The target is an FeS cluster biogenesis domain-containing protein from Micrococcales, or possibly one domain of it.

Target sequence: MLTLTENASTAVRDLTSRAGLPDSGGLRIAESEQQLGSFELALVPEAVPGDEVIDSSGATVFVSQQTSTLLSDLTLDADPSATGSPGFTLAPQQG

Starting nanobody (VHH), numbered sequentially along the chain: DVQLQASGGGSVQAGGSLRLSCVASQNLESFFDIGWYRQVPGSQRERVALILGHKTLYAGSVEGRFTISRDNAKNSIYLQMNNLKPEDSAVYYCRASNLGVYWGQGTQVTVSS

All structures and binding outcomes here are computed predictions, not measurements.

The first mutant combines G53→M in CDR2 with N98→I in CDR3. G53 grazes target L90, while N98 lies against target G87 and F88 and hydrogen-bonds to the F88 backbone. As a variant of the starting design, it is predicted to be a much weaker binder. No reliable complex emerges. Crowding at 53 or loss of the polar amide at 98 could be responsible, but the two cannot be separated here.

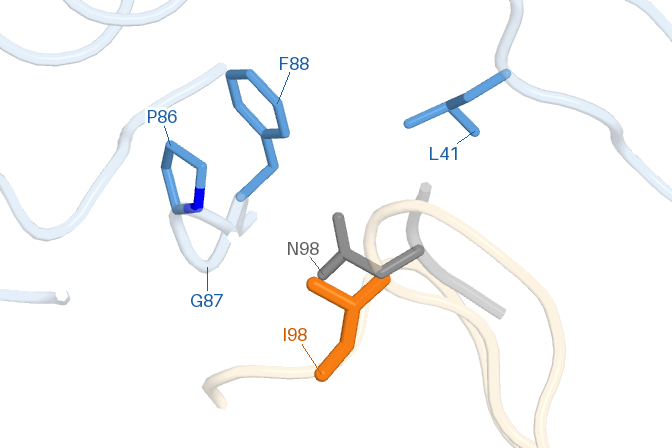
N98→I near target L41, P86, G87 and F88, with the old side chain in gray, the new one in orange and target residues in blue. Dashes in these pictures mark polar contacts in a single prediction; the text follows the consensus of the predictions, so the two can differ.

G53→R alone replaces the same glycine at the edge of target L90. This variant is a weaker predicted binder than the starting design. The arginine rests on target L90 and A91 and hydrogen-bonds to the L90 backbone. These added contacts bring no net benefit, perhaps because a long, charged side chain is costly to fit beside a hydrophobic surface.

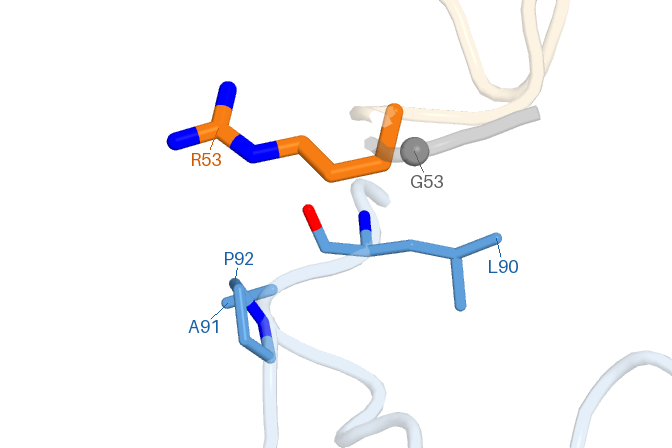
G53→R with target L90, A91 and P92.

V101→L alters a CDR3 residue that only brushes target E40. The substitution pushes predicted binding downward. The leucine makes marginal contact with target F39 and E40, and so small a change at the interface does not explain the loss.

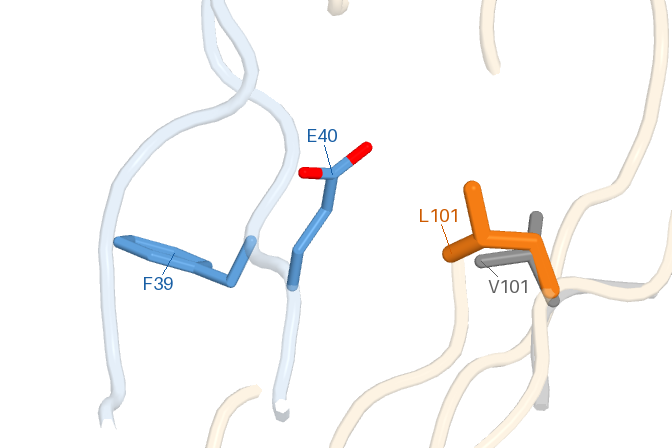
V101→L with target F39 and E40.

The next mutant pairs L57→N in CDR2 with R95→Q in CDR3. L57 rests on target helix residue L70, and R95 lies against target S38 and hydrogen-bonds to the F39 backbone. The model flags the pair as probably looser than the starting design. Neither new residue keeps a stable contact. Binder F32, D33 and Y37 gain contacts with target L71, F39 and the S38 backbone, respectively, but these apparently cannot make up for what is lost.

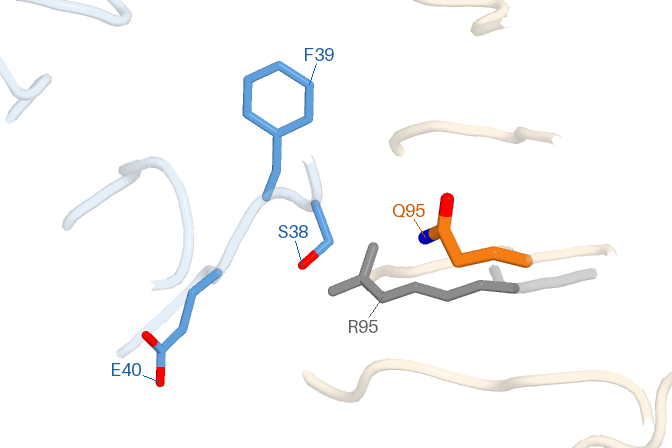
R95→Q with target S38, F39 and E40.

K55→V replaces a CDR2 lysine that forms a salt bridge with target D73, hydrogen-bonds to the L70 backbone and leans on L74. As a variant of the starting design, K55→V is expected to be a far weaker binder. The valine makes no lasting contact, and binder R95 no longer rests on target S38. The site probably needs the reach and positive charge of lysine, both of which valine lacks.

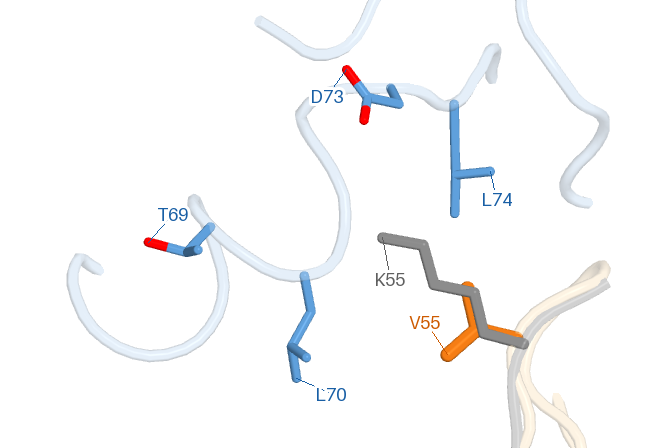
K55→V with target T69, L70, D73 and L74.

L52→T changes a CDR2 leucine that sits against target F39 and L90. The L52→T variant is a weaker predicted binder than the starting design. Threonine keeps F39 but loses L90, and binder R95 again loses its packing with target S38. A shorter, partly polar side chain likely covers this hydrophobic patch less well.

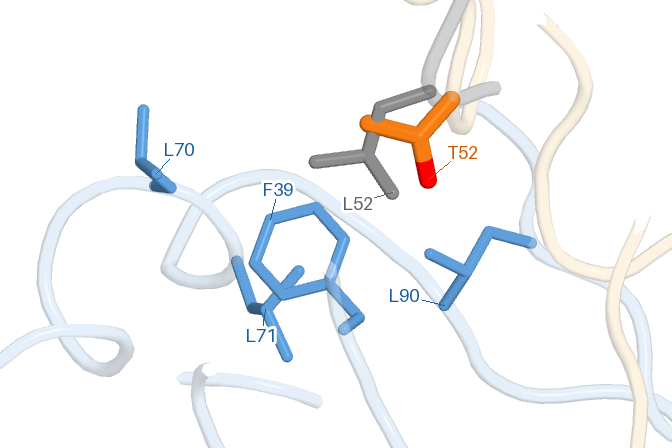
L52→T with target F39, L70, L71 and L90.

L52→I replaces the same leucine, in contact with target F39 and L90, with its isomer. This pushes predicted binding upward, and the mutant becomes the best design so far. Isoleucine keeps both partners and also reaches target L70, although packing is lost between binder F32 and target F39 and between binder R95 and target S38. Threonine is also β-branched, so the gain probably depends on shape together with full hydrophobic bulk.

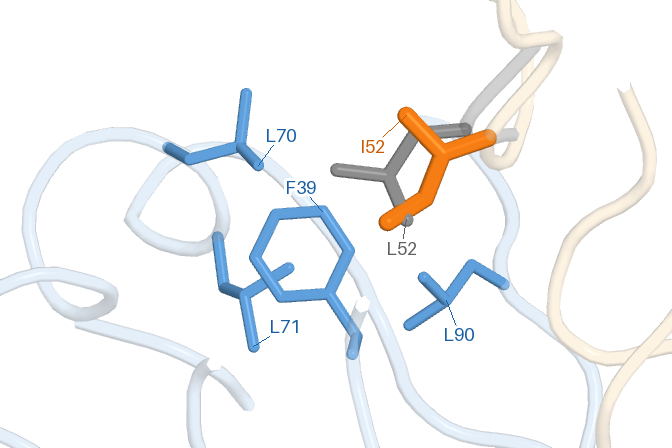
L52→I with target F39, L70, L71 and L90.

On the I52 background, F32→L changes a CDR1 residue seated among target I29, L41, L76 and L90. It is flagged as probably much looser than the best design so far. Leucine retains L41 and L90 but no longer reaches I29 or L76. Hydrophobicity alone thus seems insufficient, and the pocket appears to need the size and shape of the ring.

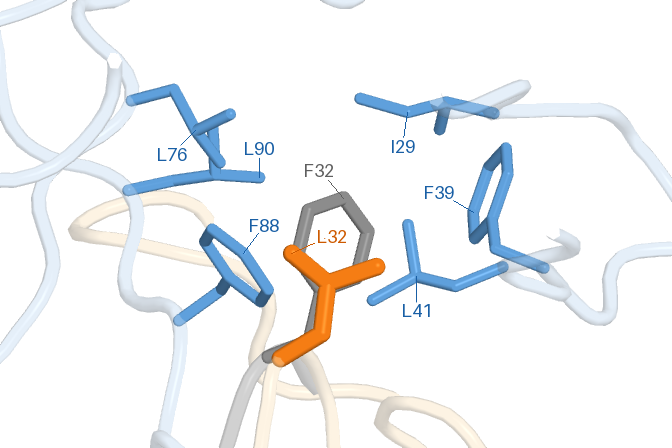
F32→L with target I29, F39, L41, L76, F88 and L90.

L99→Y alters a CDR3 leucine that contacts target L15, L41 and F88. As a variant of the best design so far, it is a stronger predicted binder and is carried forward alongside I52. Tyrosine keeps those partners and adds target L27 and P86, suggesting that the larger ring fills spare room. Binder F32 and N98 now form main-chain hydrogen bonds with target F88, and binder Q44 bonds to the target Q34 backbone. In exchange, N98 gives up its earlier F88 contacts, and binder Y37 loses a hydrogen bond to target S38.

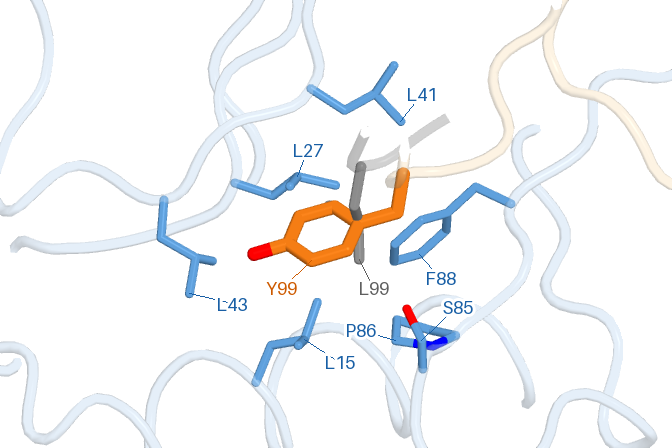
L99→Y with target L15, L27, L41, L43, S85, P86 and F88.

F32→L is next combined with N98→M. F32 occupies the pocket of target I29, L41, L76 and L90, N98 lies on target G87, and both pair with the F88 backbone. This variant is predicted to be a much weaker binder than the best design so far. The model cannot place it reliably. Because F32→L was already very costly alone, the effect of the methionine is unresolved.

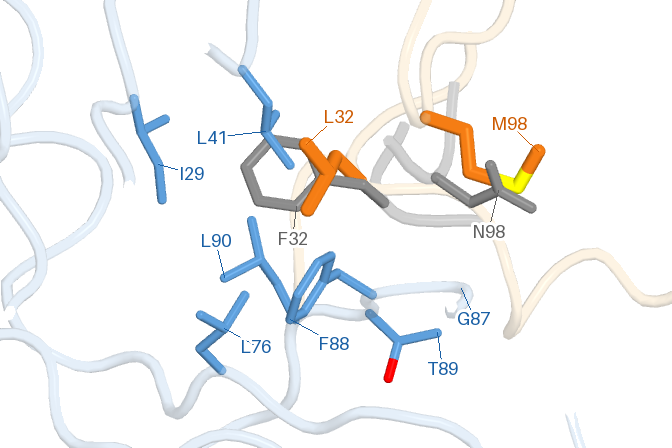
F32→L and N98→M with target I29, L41, L76, G87, F88, T89 and L90.

F32→K puts lysine in place of the ring that occupies this pocket and whose main chain bonds to target F88. The substitution pushes predicted binding sharply downward. No dependable pose is found. Lysine would remove the aromatic packing and bring a charge among nonpolar side chains, both likely penalties.

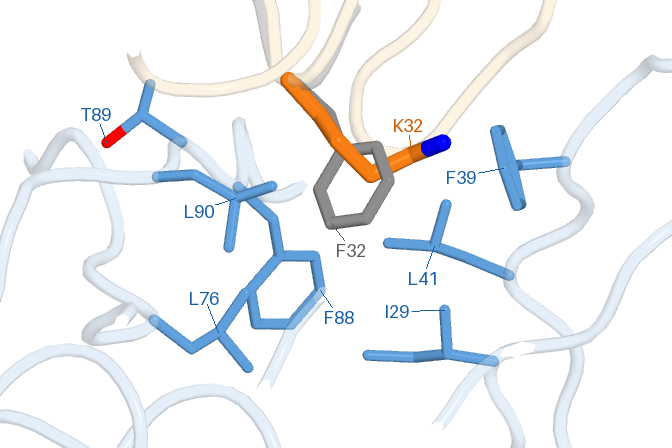
F32→K laid onto the earlier design's pose, with target I29, F39, L41, L76, F88, T89 and L90.

Another mutant joins L50→Q in CDR2 with R95→S. L50 lies on target F39, and R95 contacts target S38 and the F39 backbone. The pair is flagged as probably far looser than the best design so far. Q50 still touches F39 and bonds to the target G37 backbone, whereas S95 merely grazes S38. Binder F32, D33 and Y37 gain contacts at target S38 and F39, but the hydrogen bonds from binder F32, Q44 and R47 to target F88, Q34 and G37, respectively, disappear. The interface seems to shift, and either substitution could be the cause.

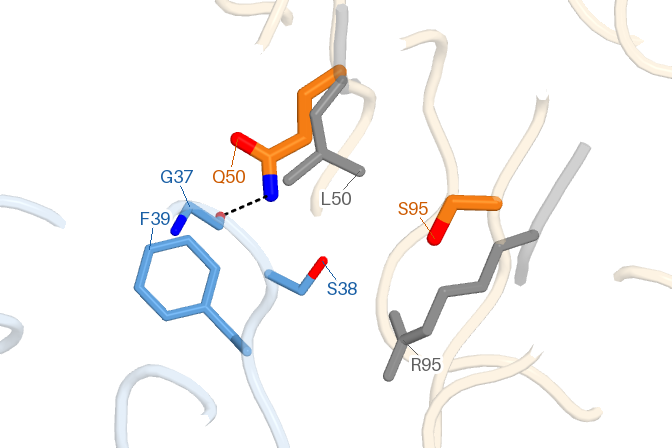
L50→Q and R95→S with target G37, S38 and F39.

R95→Y alone replaces the arginine that rests on target S38 and bonds to the F39 backbone. As a variant of the best design so far, it is expected to be a much weaker binder. It yields no trustworthy complex. Together with the glutamine and serine mutants, this suggests that the site favors the long, flexible hydrogen-bond donor that arginine provides.

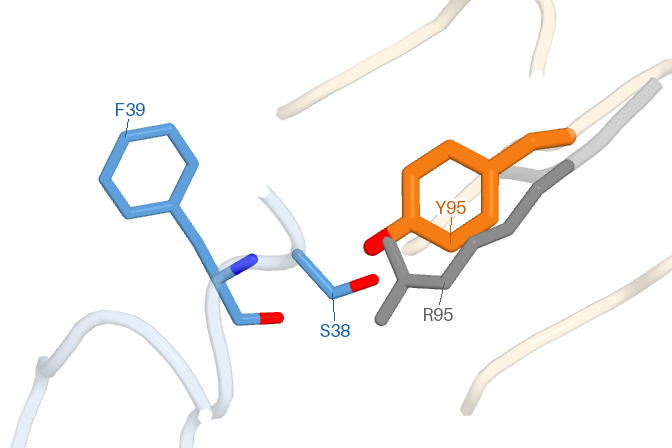
R95→Y laid onto the earlier design's pose, with target S38 and F39.

L28→I changes a CDR1 residue with no persistent target contact. The variant is essentially no different from the best design so far in predicted binding and is not kept. Isoleucine also stays clear of the target, consistent with a conservative change outside the interface.

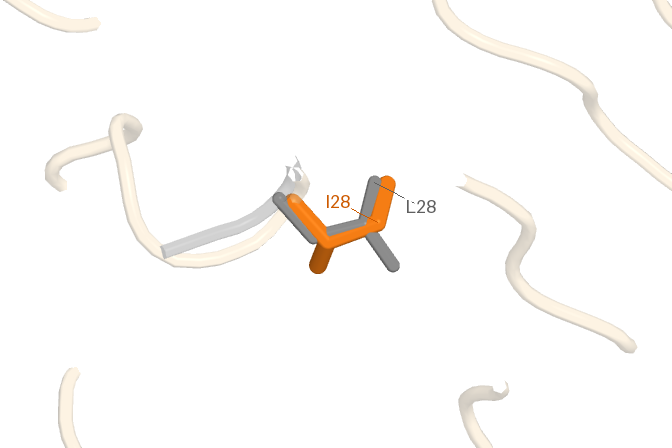
L28→I, with no target residue close enough to be drawn.

G53→A is paired with S97→T in CDR3. G53 skims target L90, and S97 skims target L41. Together they push predicted binding upward, and both join I52 and Y99 in the best design so far. A53 sits against target L74 and L90, while T97 only brushes F39 and L41. Binder I52 loses target L70, and binder L57 loses a contact with target F39. A methyl group may fill a gap at 53 that suits methionine and arginine poorly, but neither substitution is tested alone, so the credit belongs to the pair.

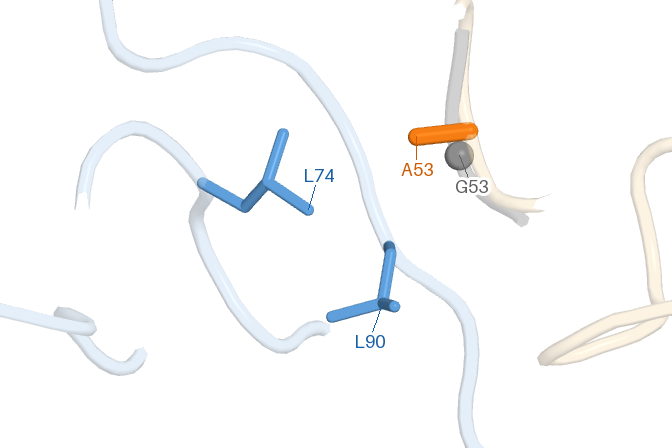
G53→A with target L74 and L90.

On this background, E29→N in CDR1 is combined with N98→H. E29 grazes target T89, and N98 lies on target G87 and pairs with the F88 backbone. The mutant is flagged as probably looser than the best design so far. N29 remains marginal, while H98 preserves the asparagine's contacts and adds a hydrogen bond to the target P86 backbone. The contacts do not account for the decline, which could come from either change.

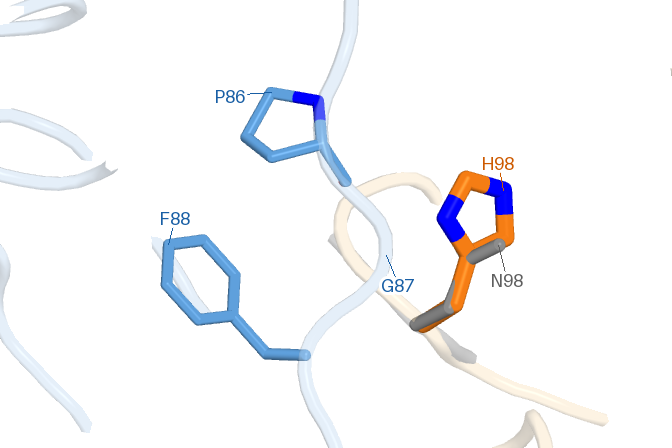
N98→H with target P86, G87 and F88.

F31→L alters a CDR1 residue in light contact with target F88 and T89. As a variant of the best design so far, it is predicted to be about equally effective and is not retained. Leucine brushes the same residues and also L90. Unlike its neighbor F32, this ring appears to be peripheral.

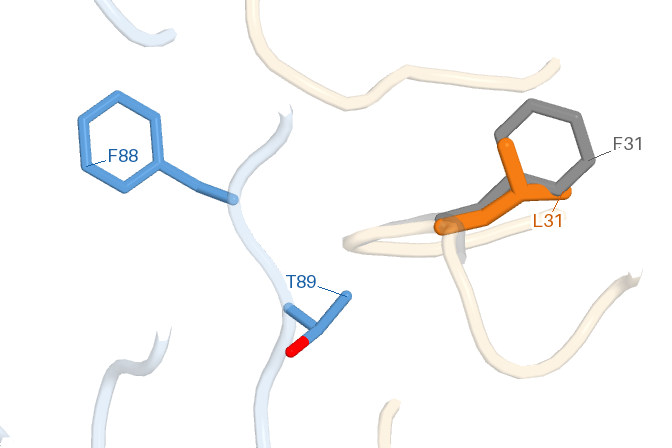
F31→L with target F88 and T89.

F32→P replaces the ring that now contacts target I29, F39, L41, L76 and L90 and whose main chain bonds to F88. This variant is a far weaker predicted binder than the best design so far. No convincing pose is obtained. Like leucine and lysine, proline probably cannot fill the pocket as the ring does, and it also lacks a backbone NH and may distort the loop.

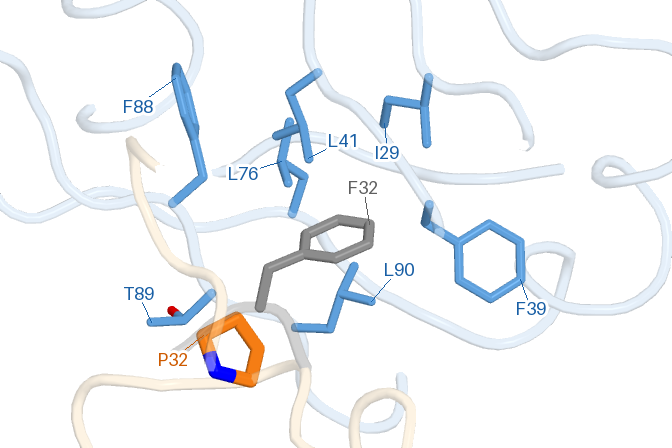
F32→P laid onto the earlier design's pose, with target I29, F39, L41, L76, F88, T89 and L90.

The best design overall carries L52→I, G53→A, S97→T and L99→Y. It is predicted to bind far better than the starting design, and its interface is modelled with confidence.

Final sequence: DVQLQASGGGSVQAGGSLRLSCVASQNLESFFDIGWYRQVPGSQRERVALIIAHKTLYAGSVEGRFTISRDNAKNSIYLQMNNLKPEDSAVYYCRATNYGVYWGQGTQVTVSS

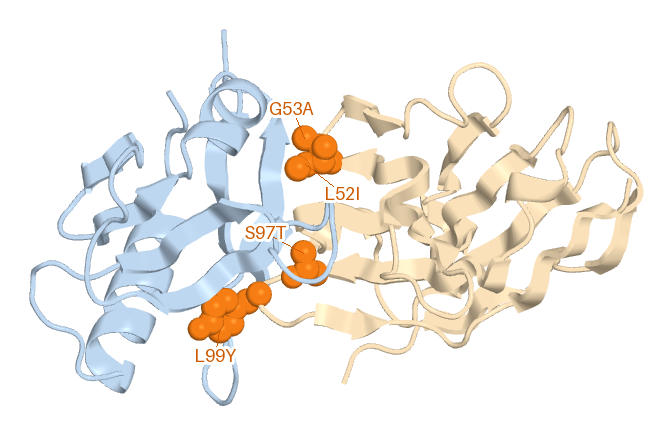
The whole final complex, with the target in pale blue, the binder in pale orange and side chains that differ from the start as orange spheres.

For this target, the predictions favor a binder that covers the hydrophobic strand residues with closely fitted side chains. Binder position 32 needs phenylalanine against target I29, F39, L41, L76 and L90, and position 99 prefers tyrosine to leucine against target L15, L27, L41 and F88. Isoleucine at 52 suits target F39 and L90. Alanine at 53, favored together with threonine at 97, sits on target L74 and L90.

Polar anchors surround this core. The predictions favor binder K55 for target D73 and the L70 backbone, and binder R95 for target S38 and the F39 backbone. Binder N98, which pairs with the target F88 backbone, and binder L50 and L57, on target F39 and L70, are prudent to keep, although they were changed only in combination.

The changes to avoid are smaller or charged residues at 32, loss of K55 or R95, a small polar residue at 52, long side chains at 53 and leucine at 101. Conservative changes at 28 and 31 make little predicted difference, and an added hydrogen bond does not by itself improve predicted binding.